# Mutating a nanobody against a Cohnella SbsA Ig-like domain

The target was an SbsA Ig-like domain-containing protein from Cohnella.

Target sequence: MVANWDEWIKETNPQPDATDVPVDTLVSIIFHQDINRHTLNTRNILILDGSHGGTLISNRFLYRYDSDLKTLFIYLKDDADRFKPNNKIEIIVTGRISNYKNVKMGIPFHLIFTTR

Starting nanobody, numbered sequentially along the chain: QLQLVESGGGLVQAGGSLRLSCTASGSAFSMGWFRQGPGKEREFVASISWRGRYTYYADSVKGRFTISRDNAKNTLYLQMNSLKSEDTAVYYCAAEVADSDNLLNFHWGKGTRVTVSS

Modelled complex:
Amino acid sequence: MVANWDEWIKETNPQPDATDVPVDTLVSIIFHQDINRHTLNTRNILILDGSHGGTLISNRFLYRYDSDLKTLFIYLKDDADRFKPNNKIEIIVTGRISNYKNVKMGIPFHLIFTTR
Amino acid sequence: QLQLVESGGGLVQAGGSLRLSCTASGSAFSMGWFRQGPGKEREFVASISWRGRYTYYADSVKGRFTISRDNAKNTLYLQMNSLKSEDTAVYYCAAEVADSDNLLNFHWGKGTRVTVSS
């Protein structure tokens, strides 16, 4: 047993548990290795609005993956839309994401931040 | 699937202007223009976000080209002013479309030729 999200997740914006995050923040997740882009989808990347009892809001977002940068970008569909102020957001990268060798991450990663 | 049809290309004298259009068969999120000159790789020209809030330009065209879109008509535009011989290229419309899993995929038009003569 080895799998740890730290072996997969290199960096995020916002940083985990960040507070006072601007409502127009661009969310990004940098991986240590190239991810199979077909596993980066709404079934495997869950986005929750914690201020309202953990409502699933993934349908408000789009995903772009840049394999050269090993970076997942998560965008609000509507570029005029914003995160609610004083709101907790949770993004779950499930353990079902995989690399090119079909090795799964296995242990989910939870990115939580609070908007200003 | 999404169809992108460019128009407005042609022959124009240096210093002149040209307006390119791209009509999409359906809705797209980010849209943009790329170009490929003779013997060159395809290069980024300009892009625009879904509502037009954000626009981006390659340094080589900044100040001369203006990207815009009309979502009611599913149409993307590129106004090209002060054209130079180095702007000669096939110009390609590009669009990002979300699949059923909200993952963005890139679609290309067939291109329209712009020739800038001296």

All structures and outcomes here were computed predictions, and none was checked by experiment.

## Trial 1: E96D+N102F

Both mutations lay in the binder's CDR3. E96 formed a salt bridge with target R64, while N102 nestled against target T42, L62 and Y63, hydrogen-bonded to the F61 backbone and paired its main chain with that of Y63.

The E96D+N102F variant was predicted to bind far more weakly than the starting design, which remained the current lead. It had no reliable binding pose. A phenyl ring cannot reproduce the asparagine's side-chain hydrogen bond, a plausible cause, although the pair did not separate the two mutations.

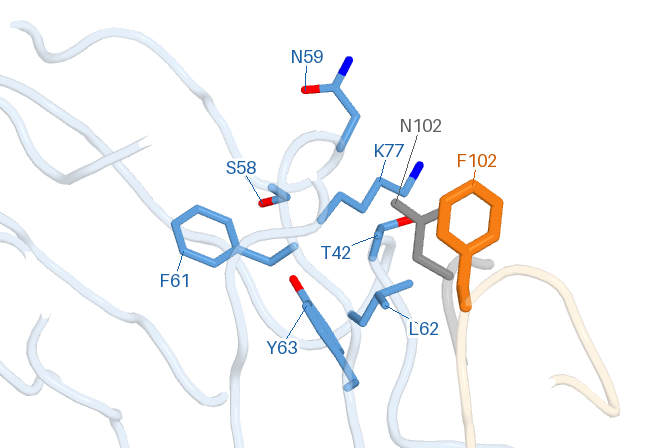
N102F, with the old side chain in gray, the new one in orange, and target residues including T42, F61 and Y63 in blue. Here and below, any dashes link polar atoms that lie close in one sampled model; the discussion ignores those that don't recur across predictions.

## Trial 2: F106I

Binder F106, near the end of CDR3, had no lasting contact with the target.

The computed call on F106I was better, and it became the current lead. The isoleucine made no consistent contact either, so the interface offered no explanation. An indirect effect on how CDR3 sat was one possibility.

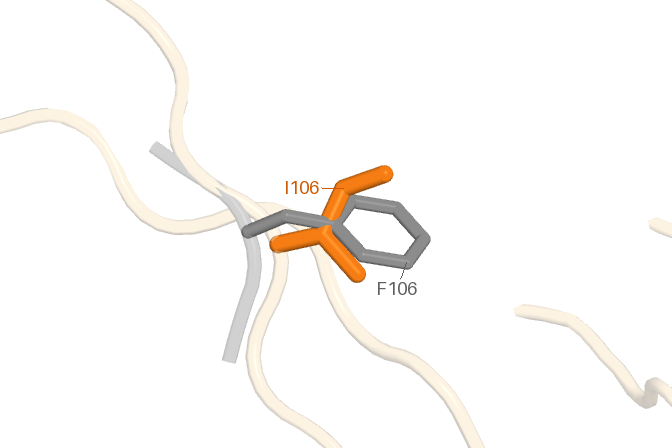
F106I, with no target residue near enough to be drawn.

## Trial 3: F29L+N102Y

In the binder's CDR1, F29 rested against target L62 and K77. Binder N102 also touched L62, as part of its hold on the target's F61–Y63 strand.

Given F29L+N102Y, the variant was expected to fall far short of the current lead in binding. It could not be placed on the target with any confidence. Tyrosine may have been too bulky for the asparagine's niche, and losing the ring at 29 may have added to the cost.

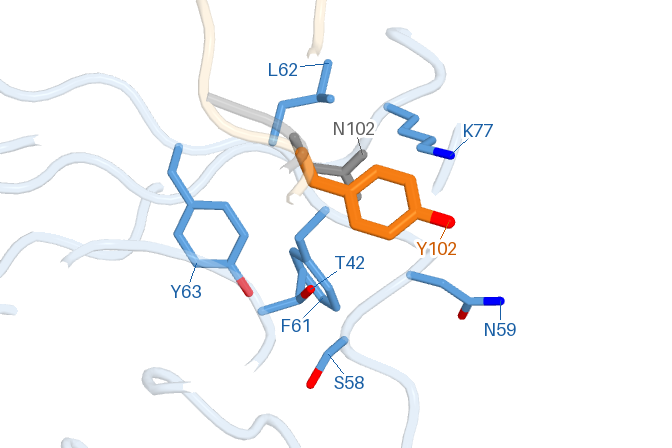
N102Y, shown with target T42, F61, L62 and Y63.

## Trial 4: N102E

This mutation changed binder N102 alone, replacing the amide that bonded to the target F61 backbone with a longer, charged side chain.

For the N102E variant, the predicted strength of binding shrank sharply, and no credible pose emerged. Polarity alone was apparently insufficient: the extra methylene, the charge or both seemed to suit the strand's edge poorly.

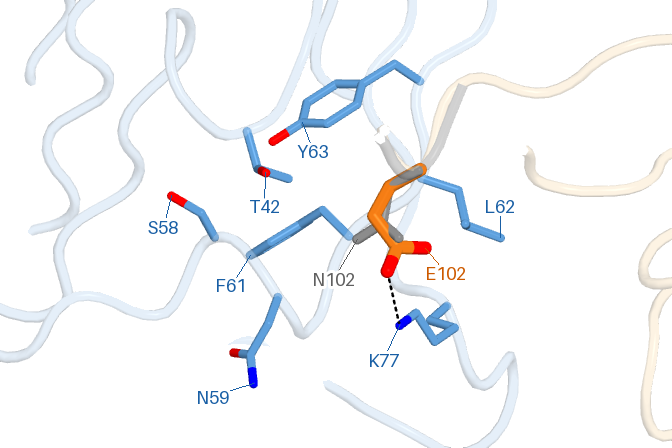
N102E, with target T42, N59 and the F61–Y63 strand.

## Trial 5: E96S

At the base of CDR3, binder E96 paired with R64 on the target strand. Serine put a short, neutral side chain there.

With E96S made, the binder was predicted to bind much worse, and its position on the target became uncertain. Serine cannot form a salt bridge, which suggested that the charge pair with R64 was an important anchor.

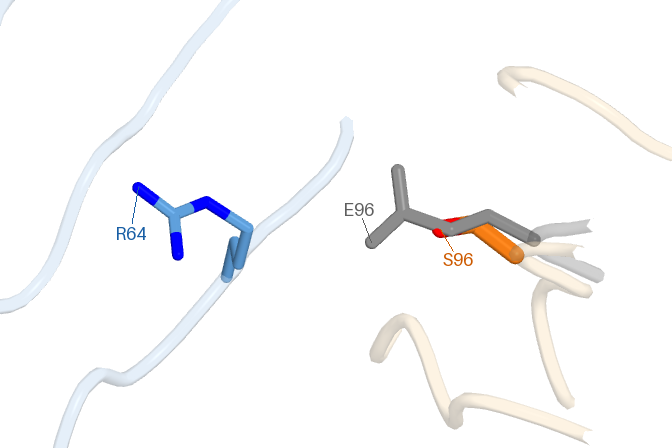
E96S, shown with target R64.

## Trial 6: N102D

Binder N102 fitted among target T42, L62 and Y63 while bonding to the F61 backbone. Aspartate offered nearly the same shape with a carboxylate in place of the amide.

The N102D variant was predicted to show far weaker binding than the current lead, and it lacked a dependable pose. With size essentially unchanged, chemistry was the likely issue. Asparagine can donate a hydrogen bond to a backbone carbonyl, whereas aspartate cannot, and its charge is costly to bury.

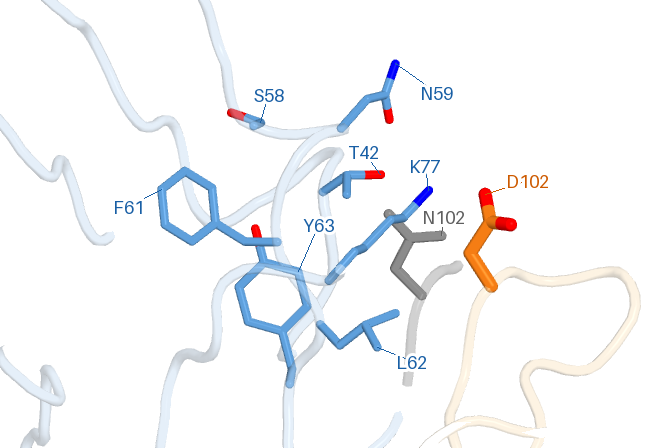
N102D, overlaid on the earlier design's pose, with target N59, F61, L62 and Y63.

## Trial 7: W50R+Y54S

These aromatic residues of the binder's CDR2 faced a target loop. W50 lay against target K77 and D78 and bonded through its backbone to D79, which binder Y54 also touched.

For W50R+Y54S, the predicted verdict was worse. R50 gained a salt bridge to target D78 and a hydrogen bond to the K77 backbone, but S54 made no stable contact. Binder F29 also lost its packing against target K77, as did binder R51 against D78 and A80. The new polar contacts probably did not repay the lost packing.

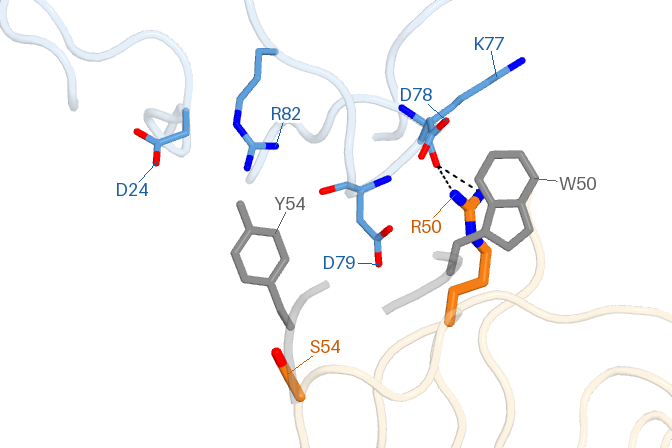
W50R+Y54S, with target D24, K77, D78, D79 and R82.

## Trial 8: R51L+L104F

Binder R51 lay along target D78, D79 and A80 and formed a salt bridge with D78. In CDR3, L104 covered target L62, Y63 and R64, and its backbone bonded to R37 and Y63.

Given R51L+L104F, the variant was expected to bind far less well than the current lead. No trustworthy pose remained to inspect. Removing the salt bridge, crowding the strand with a rigid ring, or both could have been responsible.

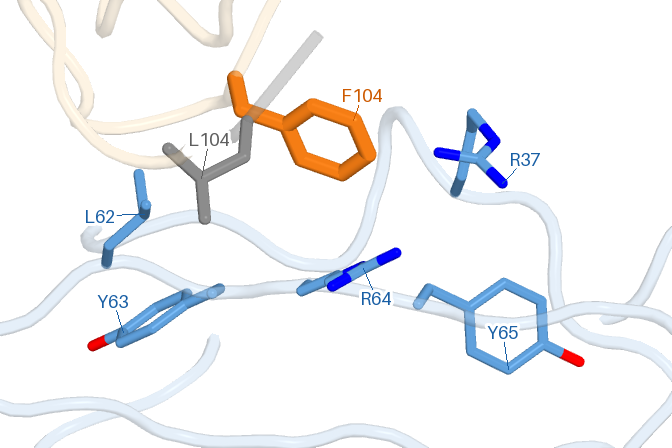
L104F, with target R37 and the L62–Y65 strand.

## Trial 9: R51Y+L103W

Aromatic side chains replaced binder R51, the charge partner of target D78, and binder L103, which leaned on target R37 and Y63.

For R51Y+L103W, the computed strength of binding fell steeply, and the complex had no well-defined arrangement. Tyrosine could not supply the positive charge, and the indole may have been too large for its site, but neither effect was isolated.

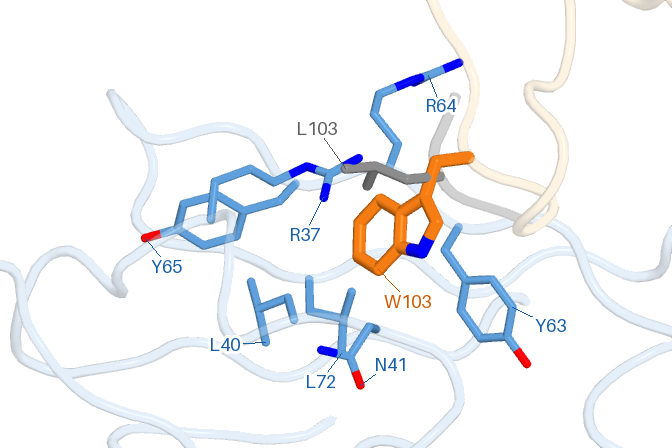
L103W, with target R37, L40, Y63 and L72.

## Trial 10: F29Y+N105D

The ring of binder F29 sat against target L62 and K77, and N105 in CDR3 hydrogen-bonded to target R37.

F29Y+N105D yielded a binder predicted to grip the target more firmly, and both mutations joined F106I in the current lead. Y29 kept the same partners, D105 only grazed target R37, and binder R51 lost contact with target A80. These contacts did not explain the gain, though an acid near R37 might have offered some longer-range attraction.

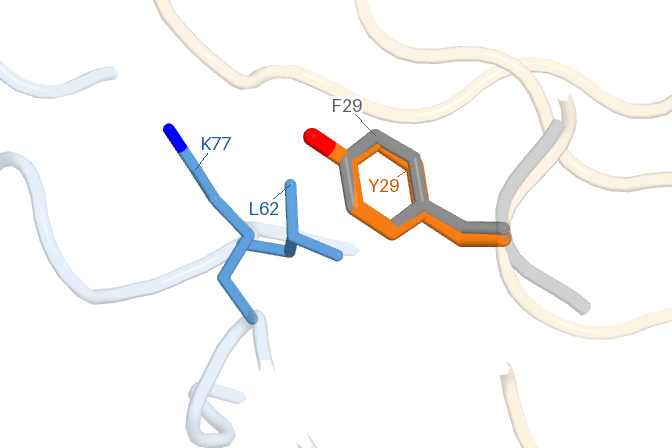
F29Y, shown with target L62 and K77.

## Trial 11: N102E

N102E was now made in the updated lead, where binder N102 kept its earlier contacts and also hydrogen-bonded to the backbone and side chain of target N59.

With this mutation, the binder was expected to bind much worse. E102 still touched target T42, kept the main-chain bond to Y63 and found a salt bridge with K77. However, it gave up the bonds to N59 and F61 and the packing against L62 and Y63. A new charge pair was apparently a poor exchange for the amide's close fit.

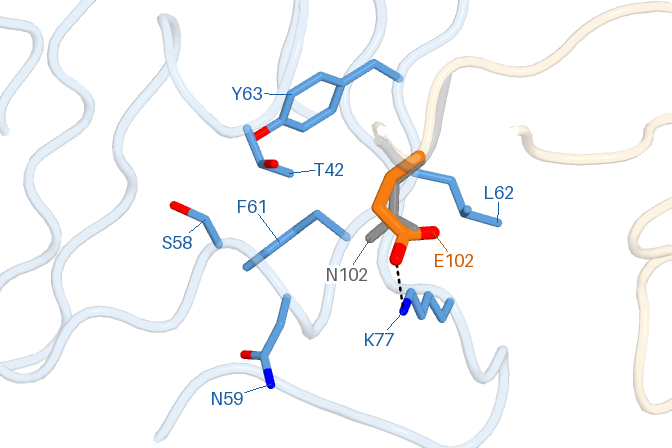
N102E, with target T42, N59, F61, Y63 and K77.

## Trial 12: E96D+L103F

Binder E96 held its salt bridge to target R64 and, in this lead, a hydrogen bond to Y75. Binder L103 contacted target R37 and Y63.

The E96D+L103F variant was predicted to show stronger binding and became the current lead. D96 kept the salt bridge without the Y75 bond, while F103 left target R37 and settled against L40, Y63 and L72. Binder D101 lost a backbone bond to target T42, and binder L104 lost its bond to R37 and its packing against Y63. Better hydrophobic burial of the ring plausibly outweighed these losses, though the credit belonged to the pair.

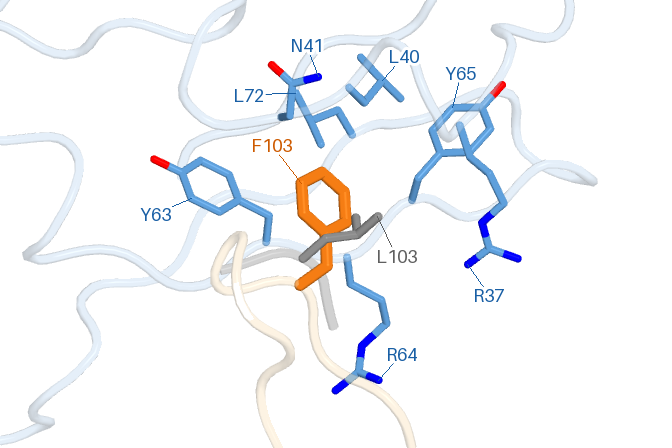
L103F, with target R37, L40, Y63 and L72.

## Trial 13: S30Y+L104G

S30 in CDR1 had no regular partner on the target. Binder L104 now lay across target L62, R64 and Y75, its main chain paired with Y63.

On S30Y+L104G, the computed call was far worse. G104 kept only the main-chain bond, Y30 reached target Y75, and the binder shifted. Binder Y54 picked up target D24, and binder D96 added contacts with R64 and Y75, but binder W50 and R51 lost packing on the target's K77–D78 segment. Glycine probably removed hydrophobic support and loosened CDR3, though the tyrosine may also have contributed.

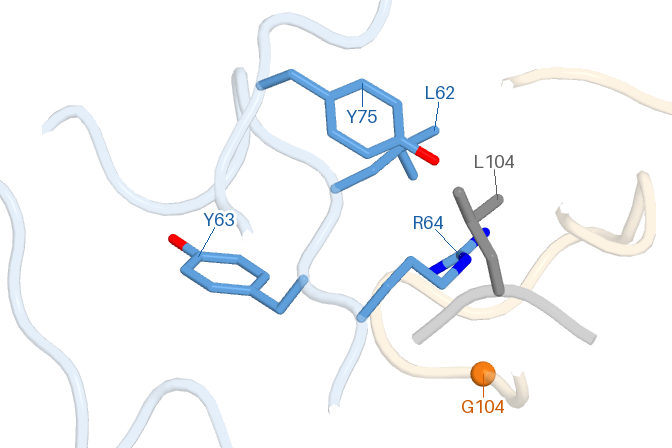
L104G, with target L62, Y63, R64 and Y75.

## Trial 14: Y54N

In the current lead, Y54 of CDR2 rested on target D79 and hydrogen-bonded to R82.

Given Y54N, the variant was expected to roughly equal the current lead in binding, and it was not carried forward. N54 only brushed target D79, and binder R53 lost its packing against R82. The tyrosine's contacts therefore seemed to contribute little.

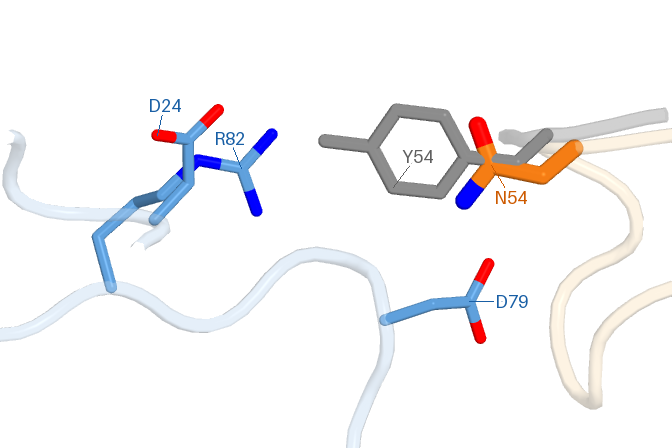
Y54N, shown with target D24, D79 and R82.

## Trial 15: R53Q

Binder R53 bonded through its backbone to target D79 and lay against both D79 and R82, bringing like charges close together.

For R53Q, the predicted strength of binding persisted, and the current lead stayed as it was. Q53 retained the D79 contacts but no longer touched R82. Relief of repulsion may have offset the lost packing, or the backbone bond may simply have been what mattered.

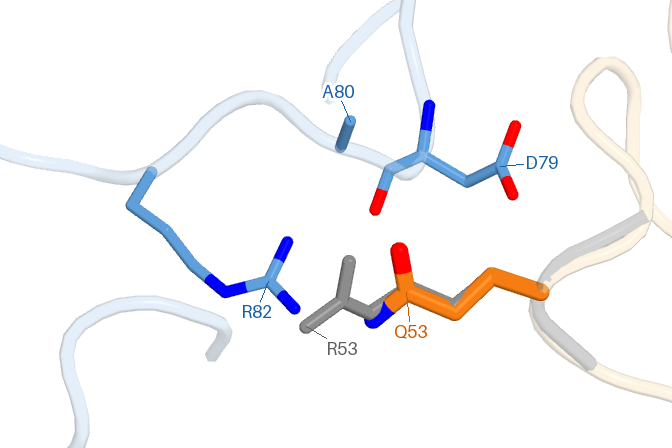
R53Q, shown with target D79, A80 and R82.

## Trial 16: R51K

Binder R51 lay against target D78 and D79, with a salt bridge to the former and a bond from its backbone to the latter.

R51K yielded a binder predicted to grip about as firmly as the current lead, which kept its arginine. Lysine reproduced all those contacts, and binder D101 gained a hydrogen bond to target T42. A long, positive side chain seemed sufficient here.

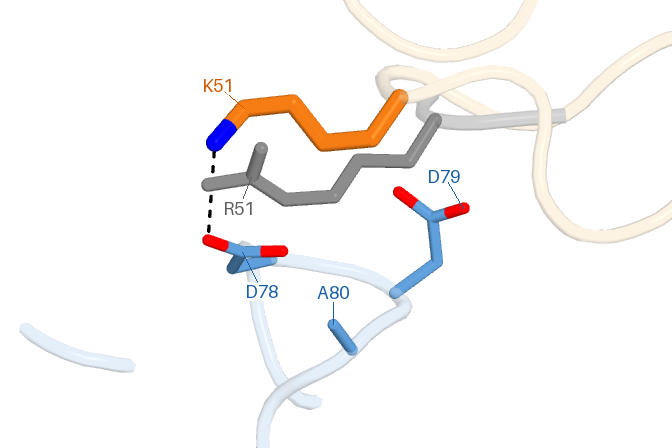
R51K, shown with target D78, D79 and A80.

## Trial 17: S30Y+R51S

This pair enlarged binder S30, which made no sustained contact, and shortened binder R51, the salt-bridge partner of target D78.

With S30Y+R51S, the binder was predicted to bind far worse. Neither new residue engaged the target consistently. Binder S49 and W50 lost packing along the target's K77–D79 loop, although binder D101 and N102 gained hydrogen bonds to target T42 and the N59 backbone, respectively. Losing the positive side chain probably weakened CDR2's hold on that loop, but a cost from Y30 could not be excluded.

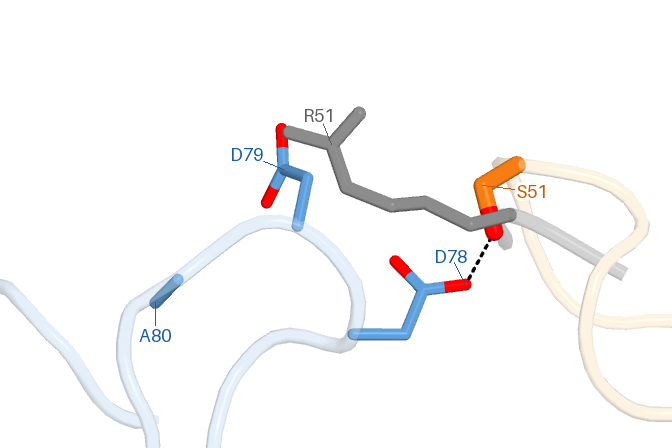
R51S, shown with target D78, D79 and A80.

## Trial 18: S100D+L104G

Within CDR3, S100 had no persistent target contact, whereas L104 covered target L62, R64 and Y75.

The S100D+L104G variant was predicted to show much weaker binding than the current lead and had no convincing pose. Both pairs containing L104G had now fared badly, which pointed to the missing leucine, although that mutation was never tested alone.

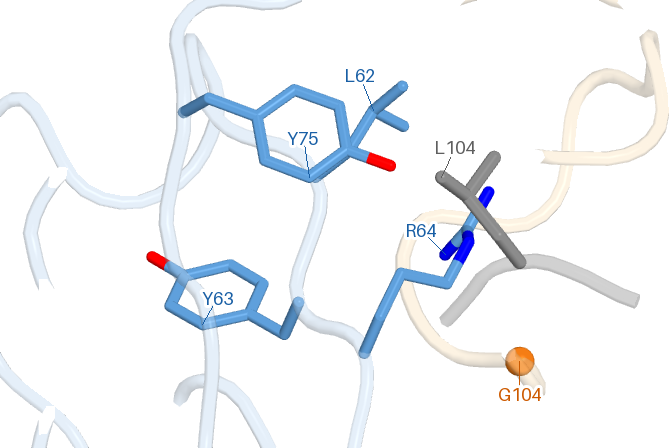
L104G, with target Y75 and the L62–R64 strand.

## The best design and what the target favored

The best design was the lead from trial 12, carrying F29Y+E96D+L103F+N105D+F106I. It was predicted to bind far better than the starting nanobody, with moderate confidence in the modelled interface.

Final sequence: QLQLVESGGGLVQAGGSLRLSCTASGSAYSMGWFRQGPGKEREFVASISWRGRYTYYADSVKGRFTISRDNAKNTLYLQMNSLKSEDTAVYYCAADVADSDNFLDIHWGKGTRVTVSS

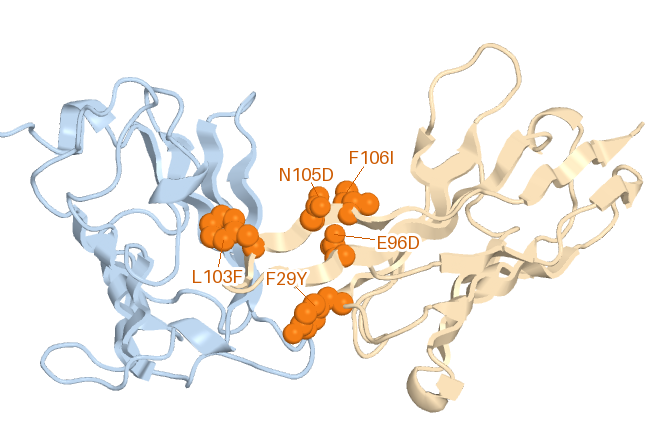
The whole final complex, with the target in pale blue, the binder in pale orange and the side chains that differ from the start as orange spheres.

The predictions favored a binder that held both the target's F61–R64 strand and its K77–D79 loop. Along the strand, binder residues 102 and 104 paired their backbones with target Y63. Position 102 wanted asparagine, probably as a compact hydrogen-bond donor, and position 96 wanted an acid, glutamate or aspartate, facing target R64. Paired mutations suggested phenylalanine at 103, against target L40, Y63 and L72, and leucine at 104, against L62, R64 and Y75.

At the loop, the predictions favored arginine or lysine at binder position 51, opposite target D78, with binder S49 and the CDR2 backbone bonding to D79. Aromatic residues at binder positions 29 and 50 appeared useful near target K77, again on paired evidence, while 53 and 54 tolerated neutral amides. Binder D105 and I106 came with predicted gains that their contacts did not explain.

The changes to avoid, by these predictions, were acids or aromatic rings at 102, loss of charge at 96 and probably at 51, and probably glycine at 104. New salt bridges did not rescue variants that gave up established packing or hydrogen bonds to make them.